The target was the bacterial thiamine biosynthesis protein ThiS.

Target sequence: MQVKLRNPKREIEMRGGKTVNRLLDDLELVRESHLVICNGTLVPGDAKLGDDDVIEIRPVISGG

Starting antibody Fv, numbered sequentially along each chain: VH: EVQLVQSGAEVKKPGSSVKVSCKASGGNFRDYYISWVRQAPGQGLEWMGGIVIIDGDTNYAQKFQGRVTITADESTSTAYMELSSLRSEDTAVYYCARGPPTNPFYLDSWGQGTLVTVSS VL: NFMLTQPHSVSESPGKTVTISCTRSSGSIGVFFVYWYQQRPGSAPTTVIYRDDKRPSGVPDRFSGSIDSSSNSASLTISGLKTEDEADYYCQSLGTYETGIVFGGGTKLTVL

A model of the two together, with the target as the first chain:
Amino acid sequence: MQVKLRNPKREIEMRGGKTVNRLLDDLELVRESHLVICNGTLVPGDAKLGDDDVIEIRPVISGG
Amino acid sequence: EVQLVQSGAEVKKPGSSVKVSCKASGGNFRDYYISWVRQAPGQGLEWMGGIVIIDGDTNYAQKFQGRVTITADESTSTAYMELSSLRSEDTAVYYCARGPPTNPFYLDSWGQGTLVTVSS
Amino acid sequence: NFMLTQPHSVSESPGKTVTISCTRSSGSIGVFFVYWYQQRPGSAPTTVIYRDDKRPSGVPDRFSGSIDSSSNSASLTISGLKTEDEADYYCQSLGTYETGIVFGGGTKLTVL
């Protein structure tokens, strides 16, 4: 799966076959502070992600 | 079908800088990630840094932070790597390499290499 | 930050099988894909394995890649060794955005 990140903006390629929460854990990102968008749709932590999905991970906006 | 053509070999003195060019043809240049990888004589491959062409974001290996600058010119489809404060241990072949749009870190095309010799 | 450790050299006879290991020092080998490059003397590297176990067009099926999570390592296996396989081989994996691309130290394959 293609994973698009912020701070800094970058793209990485990772294996799918995992949940959103597992993806965040694998990237050492805090679950509560990130939103995950799969193929243009916001998805919950238990959503399963596949090898060909396009993922965007955004930090939760906290006023600054 | 993507070709990366690098500038010619250079001989430099210690303390100077070198700027190596990498002209890309084929594909859509702005969609690529360009990496710079060097190889000292008889040694392994060493990643120096890279650039996301479309927005100019750079990432540098810690070893080269402060000495390397990677840039790109979309109008000429050319990436550049400049290494400053050269030392004899910087003598190496310098490669540019390209990742596909879906995987910027898969180096699927390589330039021919540019020998940079640092000697007094 | 992490390292990929390869044996310095391996050798085997024509027609035999060789396996080149690539051990990741920190983080799980299973999170990011592993890539393998072949470099013949005087040439730029070329890809022989991408995404752990896939071959680019033109790479013979005697080249295979695998991942072993229990040893935190990847392997390149070359069966039916030919003299033309004599080259240096590098594994590569992705790091965090701070480290970027990491190459293994390289393995010189000699075909005796």
């Amino acid at each position: 799966m293609q994973v698009k990140l912020r701070n800094p903006k970058r793209e990485i390629e990772m294996r799918g076959g995992k949940t959103v929460n597992r993806l965040l854990d694998d990237l050492e990102l805090v679950r509560e502070s990130h939103l995950v968008i799969c193929n243009g749709t916001l998805v919950p932590g238990d959503a399963k992600l596949g090898d060909d999905d396009v993922i965007e991970i955004r930090p939760v906006i906290s006023g600054g | 079908e993507v070709q990366l053509v690098q500038s010619g070999a250079e001989v430099k003195k210690p303390g100077s800088s070198v700027k190596v060019s990498c002209k890309a043809s084929g594909g859509n240049f702005r969609d690529y990630y360009i990496s710079w990888v060097r190889q000292a004589p008889g040694q392994g491959l060493e990643w120096m840094g890279g650039i996301v062409i479309i927005d100019g974001d750079t990432n540098y290996a810690q070893k080269f932070q402060g000495r390397v600058t990677i840039t790109a010119d979309e109008s000429t489809s050319t990436a550049y790597m400049e290494l400053s404060s050269l030392r004899s241990e910087d003598t190496a072949v310098y490669y540019c390499a390209r990742g596909p749009p879906t995987n910027p870190f898969y180096l699927d095309s390589w330039g021919q290499g540019t020998l940079v010799t640092v000697s007094s | 930050n992490f390292m990929l450790t390869q044996p310095h050299s391996v050798s085997e006879s024509p027609g035999k099988t060789v396996t080149i290991s690539c051990t990741r020092s920190s983080g799980s080998i299973g999170v990011f894909f592993v890539y393998w490059y072949q470099q013949r003397p005087g040439s730029a590297p070329t890809t022989v394995i991408y995404r752990d176990d896939k071959r680019p067009s033109g790479v013979p099926d005697r080249f295979s890649g695998s991942i072993d999570s229990s040893s935190n390592s990847a392997s390149l296996t070359i069966s039916g060794l030919k003299t033309e396989d004599e080259a240096d081989y590098y594994c590569q994996s992705l790091g965090t955005y701070e480290t970027g691309i990491v190459f293994g130290g390289g393995t010189k394959l000699t075909v005796l």

Nothing was measured in a lab; every structure and outcome was a computed prediction.

## Candidate 1

The light-chain variant with tyrosine in place of Gly30, tryptophan in place of Asp52 and lysine in place of Leu94 was predicted to bind less tightly than the starting design. Originally, light-chain Gly30 and Asp52 held target Arg15 by a backbone hydrogen bond and a salt bridge, while light-chain Leu94 lay against target Glu13. The variant could not be placed reliably, so its contacts were unknown.

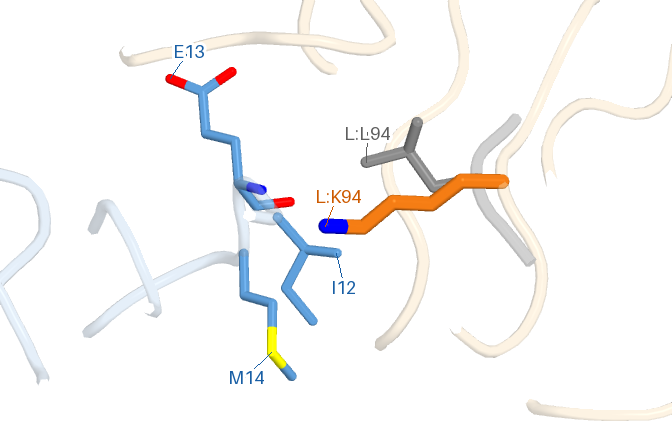
Lysine in place of light-chain Leu94, overlaid on the earlier pose near target Ile12, Glu13 and Met14 (old side chain gray, new orange, target blue). These views use one predicted model apiece and draw its polar contacts as dashes; the description keeps to bonds found in a majority of the models.

## Candidate 2

Isoleucine in place of heavy-chain Pro104, serine in place of light-chain Leu94 and isoleucine in place of light-chain Thr96 made predicted binding far better. Where proline had grazed target Glu11, heavy-chain Ile104 rested against target Gln2 and Glu11 and made a backbone hydrogen bond to Gln2, perhaps helped by removal of the restrictive ring.

Light-chain Ser94 traded packing for a hydrogen bond to the backbone of target Glu13. Light-chain position 96, previously without a stable contact, now bonded through its backbone to target Arg10 and met the hydrophobic target Leu27. All three edits were carried forward, their separate shares unknown.

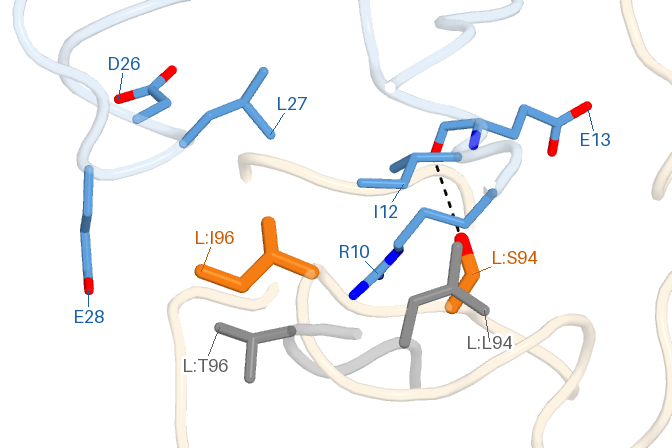
Light-chain isoleucine in place of Thr96 and serine in place of Leu94, with target Arg10, Glu13 and Leu27.

## Candidate 3

With light-chain serine in place of Val31, aspartate in place of Gly95 and tyrosine in place of Ile96, predicted affinity roughly matched the best design so far. The serine preserved a backbone bond to target Arg15, and the aspartate remained peripheral. The tyrosine added contacts with target Met14 and Glu28, possibly offset by light-chain Ser94 losing its hydrogen bond. The edits were not kept.

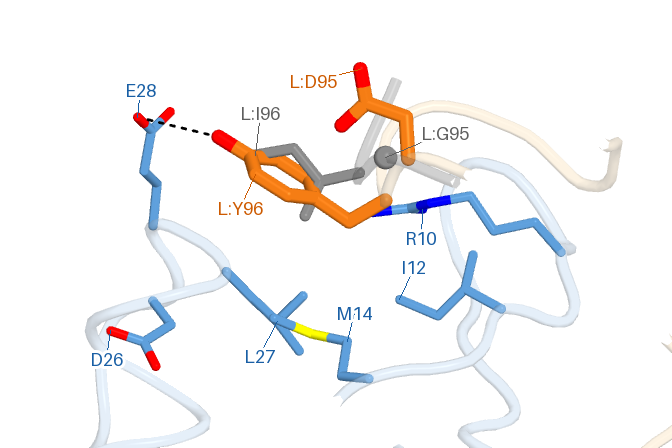
Light-chain tyrosine in place of Ile96 and aspartate in place of Gly95, with target Ile12, Met14 and Glu28.

## Candidate 4

Modelling leucine in place of heavy-chain Pro101 suggested far better binding. Proline had only brushed target Gln2 and Val54, whereas leucine made a backbone hydrogen bond to Gln2. Heavy-chain Phe105 also gained target Gln2 and Ile12, and heavy-chain Thr58 bonded to target Lys9, although heavy-chain Asn103 loosened from target Glu13. Since proline lacks an amide hydrogen and restricts loop shape, the benefit plausibly came from freeing the backbone. The edit was kept.

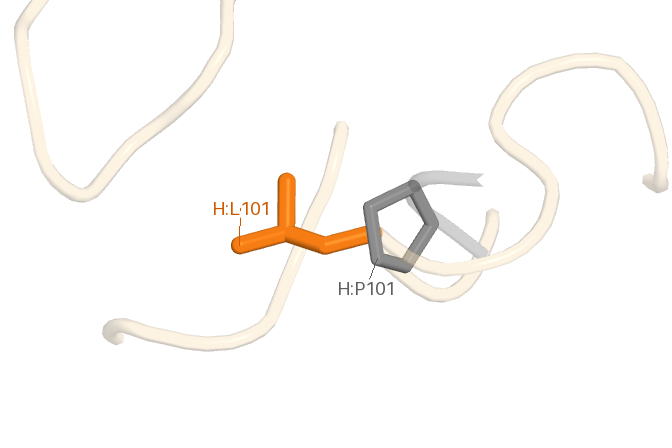
Leucine in place of heavy-chain Pro101, with no target residue near enough to draw.

## Candidate 5

The binding prediction for isoleucine in place of heavy-chain Val52 was essentially no change. Valine had made no lasting contact, and the slightly larger isoleucine only skimmed target Lys4 and Glu11. Valine stayed.

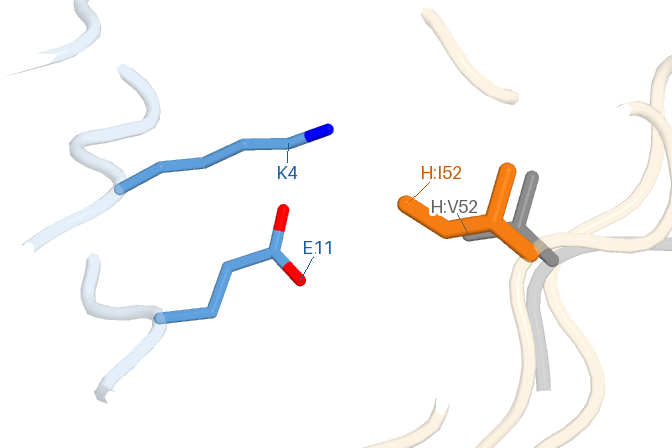
Isoleucine in place of heavy-chain Val52, with target Lys4 and Glu11.

## Candidate 6

The variant with tryptophan in place of heavy-chain Asp57, tyrosine in place of light-chain Phe33 and leucine in place of light-chain Arg51 was predicted to bind far less tightly than the best design so far. The aspartate's salt bridge to target Lys9 disappeared, as did the arginine's to target Glu13 and Asp52. The tyrosine missed target Asp51, and the binder shifted. Packing by the new side chains apparently could not replace the charge pairs.

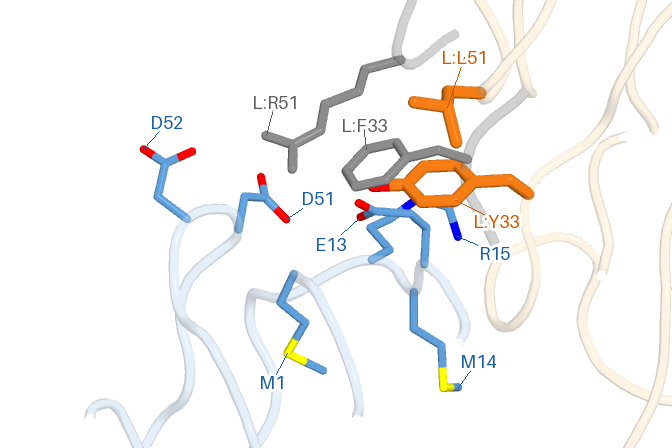
Light-chain tyrosine in place of Phe33 and leucine in place of Arg51, with target Glu13, Asp51 and Asp52.

## Candidate 7

Glutamine in place of heavy-chain Thr102, serine in place of heavy-chain Ile104 and leucine in place of light-chain Glu98 made modelled binding far worse. The small serine gave up isoleucine's packing against target Gln2 and Glu11 and its backbone bond. The other two positions had been marginal, making this the likeliest cause, though it was not isolated.

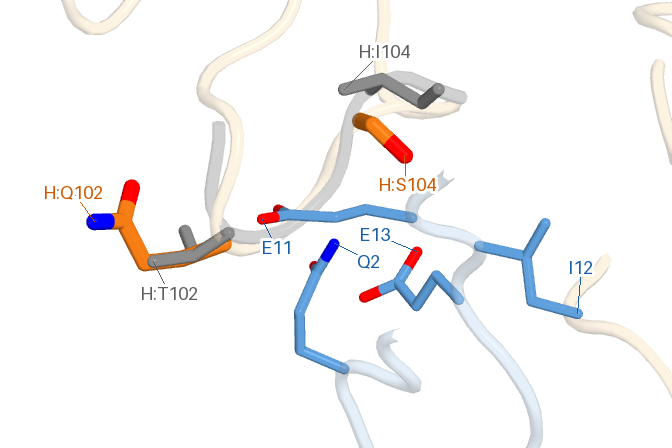
Heavy-chain serine in place of Ile104 and glutamine in place of Thr102 near target Gln2 and Glu11, with the old binder overlaid on the new pose.

## Candidate 8

With light-chain histidine in place of Phe33, phenylalanine in place of Gly95 and asparagine in place of Thr99, computed affinity fell sharply. The smaller, more polar histidine lost target Arg15 and Asp51, and the new phenylalanine hardly engaged. Asparagine lost threonine's hold on target Arg10 and the Glu11 backbone. The binder moved, breaking its heavy-chain links to target Lys9.

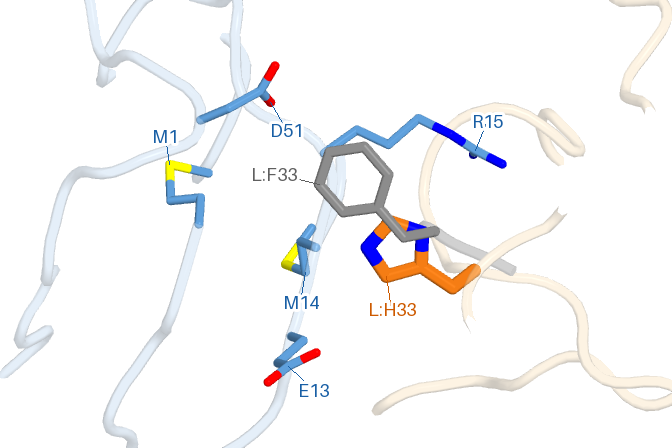
Histidine in place of light-chain Phe33, with target Glu13, Met14, Arg15 and Asp51.

## Candidate 9

Modelling leucine in place of heavy-chain Ile104, glutamate in place of light-chain Ile29 and tyrosine in place of light-chain Arg51 suggested much poorer binding. Leucine retained isoleucine's contacts, and glutamate added a backbone bond to target Arg15. Tyrosine hydrogen-bonded to target Asp51 and Asp52 but could form neither of arginine's salt bridges, suggesting that this acidic patch needed a positive charge. Two heavy-chain contacts with target Gln2 also vanished.

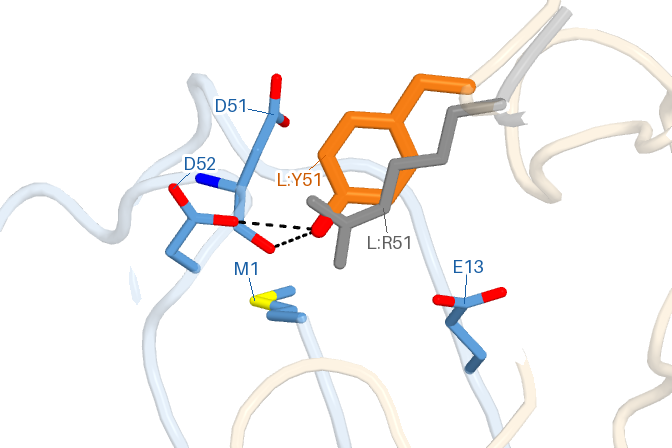
Tyrosine in place of light-chain Arg51, with target Glu13, Asp51 and Asp52.

## Candidate 10

The binding prediction for methionine in place of heavy-chain Phe105, histidine in place of light-chain Arg51 and tryptophan in place of light-chain Tyr97 was a large loss. Phenylalanine had covered target Gln2, Glu11, Ile12 and Glu13; methionine reached only Ile12. Histidine offered a hydrogen bond to target Glu13 but no salt bridges. Tryptophan exchanged a hydrogen bond with target Glu28 for packing against target Pro8 and Leu29, and the binder was displaced.

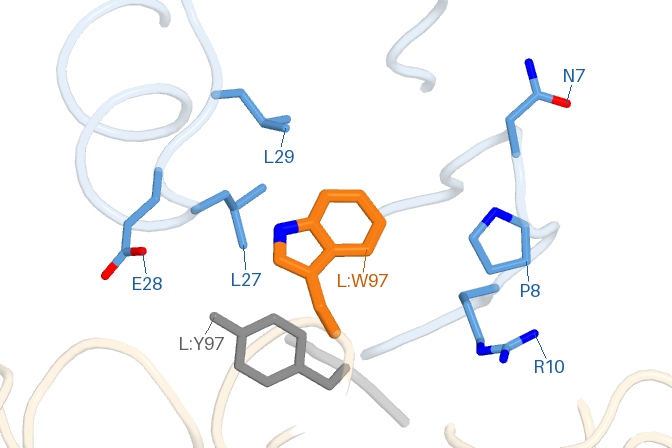
Tryptophan in place of light-chain Tyr97, with target Pro8, Glu28 and Leu29.

## Candidate 11

The variant with phenylalanine in place of heavy-chain Leu101, glutamine in place of light-chain Val31 and isoleucine in place of light-chain Phe33 was expected to bind less tightly than the best design so far. The first two kept their backbone bonds, and glutamine added a hydrogen bond to target Asp26. However, isoleucine lost target Asp51, and light-chain Arg51 lost its bonds to target Glu13 and Asp51. The original ring may have helped position that arginine.

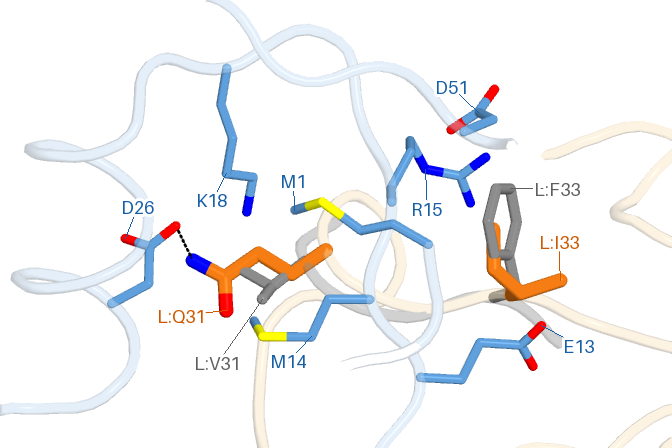
Light-chain isoleucine in place of Phe33 and glutamine in place of Val31, with target Arg15, Asp26 and Asp51.

## Candidate 12

Glutamine in place of heavy-chain Asn59, isoleucine in place of heavy-chain Asn103 and aspartate in place of light-chain Tyr35 made predicted binding much worse. The heavy-chain edits gained contacts with target Glu11 and Glu13, but tyrosine's hydrogen bond and packing with Glu13 were lost, and the hold on target Gln2 thinned. An acid probably suited the surroundings of target Glu13 poorly.

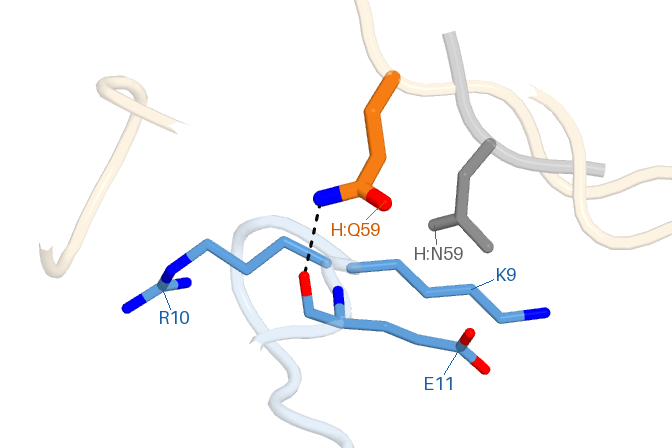
Glutamine in place of heavy-chain Asn59, with target Lys9, Arg10 and Glu11.

## Candidate 13

With light-chain tyrosine in place of Gly30, methionine in place of Tyr97 and histidine in place of Thr99, predicted affinity decreased. Methionine lacked the hydrogen bond to target Glu28, and histidine bonded to the target backbone at Lys9 instead of Glu11. The new tyrosine's packing against target Arg15 apparently did not compensate.

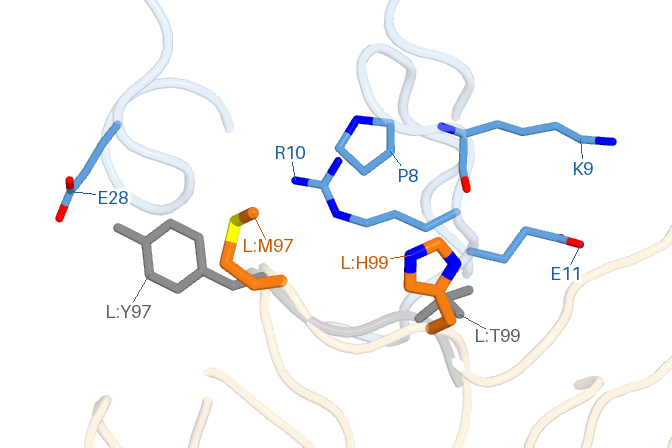
Light-chain histidine in place of Thr99 and methionine in place of Tyr97, with target Lys9, Glu11 and Glu28.

## Candidate 14

Modelling tyrosine in place of heavy-chain Thr102, glutamate in place of light-chain Gly30 and leucine in place of light-chain Val31 suggested better binding. Leucine kept valine's contacts and also reached target Met14, while light-chain Ile96 gained target Ile12 and Met14. Fuller hydrophobic packing was a plausible explanation. Glutamate retained the backbone bond to target Arg15 without forming a salt bridge, and tyrosine only grazed target Gln2. All three edits were kept.

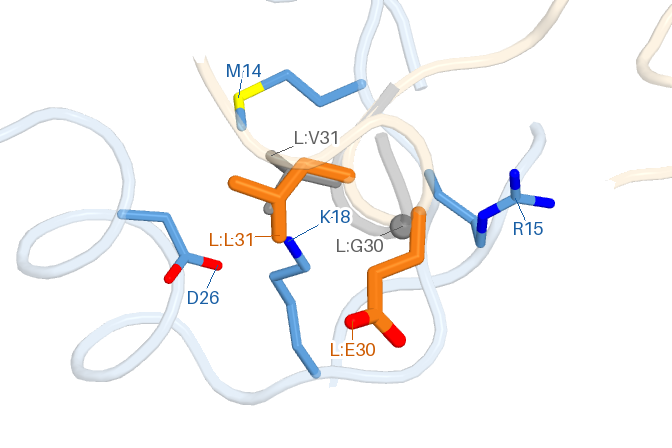
Light-chain leucine in place of Val31 and glutamate in place of Gly30, with target Met14, Arg15 and Asp26.

## Candidate 15

The binding prediction for tryptophan in place of heavy-chain Tyr102, lysine in place of light-chain Glu98 and aspartate in place of light-chain Thr99 was a loss. Tryptophan stayed peripheral, and lysine settled against target Pro8 and Arg10. Aspartate lost threonine's contacts with target Arg10 and Glu11; together with broken hydrogen bonds elsewhere to target Lys9, Glu11 and Glu13, this probably outweighed the new packing.

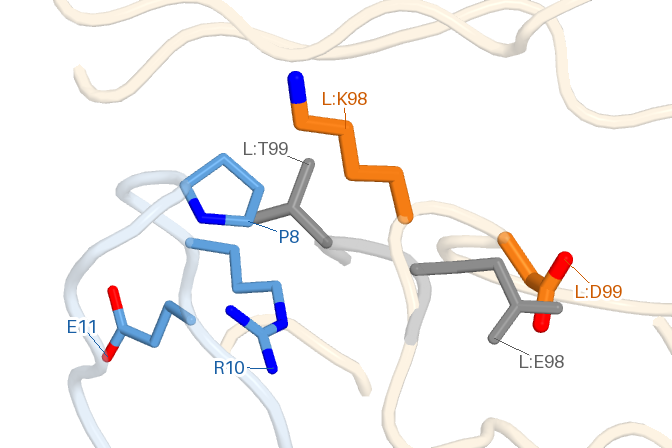
Light-chain lysine in place of Glu98 and aspartate in place of Thr99, with target Pro8, Arg10 and Glu11.

## Final design

Candidate 14, which also carried the edits of candidates 2 and 4, was the best overall. It was predicted to bind far better than the start, with a confidently modelled interface.

Final sequence: VH: EVQLVQSGAEVKKPGSSVKVSCKASGGNFRDYYISWVRQAPGQGLEWMGGIVIIDGDTNYAQKFQGRVTITADESTSTAYMELSSLRSEDTAVYYCARGPLYNIFYLDSWGQGTLVTVSS VL: NFMLTQPHSVSESPGKTVTISCTRSSGSIELFFVYWYQQRPGSAPTTVIYRDDKRPSGVPDRFSGSIDSSSNSASLTISGLKTEDEADYYCQSSGIYETGIVFGGGTKLTVL

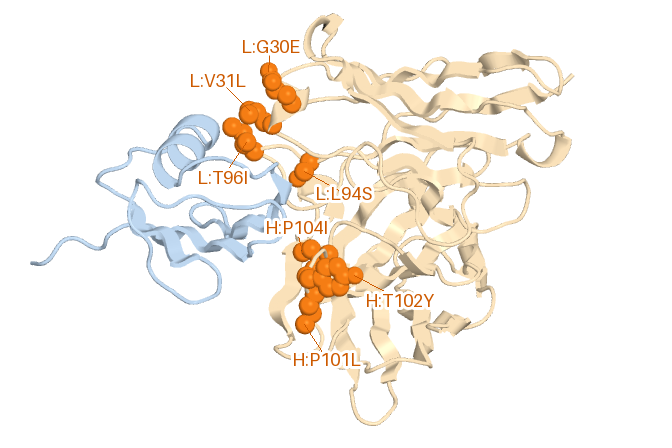
The final complex, with the target pale blue, the binder pale orange and side chains changed from the start as orange spheres.

## What the predictions favored

The predictions favored a binder that followed the target from Lys9 to Arg15 and reached target Gln2 with backbone hydrogen bonds. In the heavy chain, that meant leucine at 101, isoleucine at 104 and a broad aromatic ring at 105. Aliphatic light-chain Leu31 and Ile96 together covered target Ile12, Met14 and Leu27, while light-chain Phe33 spanned target Glu13 to Arg15 and Asp51.

Complementary charges accompanied this packing: light-chain Arg51 with target Glu13 and Asp52, light-chain Asp52 with target Arg15, and heavy-chain Asp57 with target Lys9. The hydroxyl-bearing light-chain Tyr35, Ser94, Tyr97 and Thr99 supplied hydrogen bonds.

The predictions argued against proline at heavy-chain 101. Less certainly, because those edits came in groups, they also argued against proline or serine at heavy-chain 104, replacing light-chain Phe33, Arg51 or Thr99, and trading salt bridges or hydrogen bonds for bulk.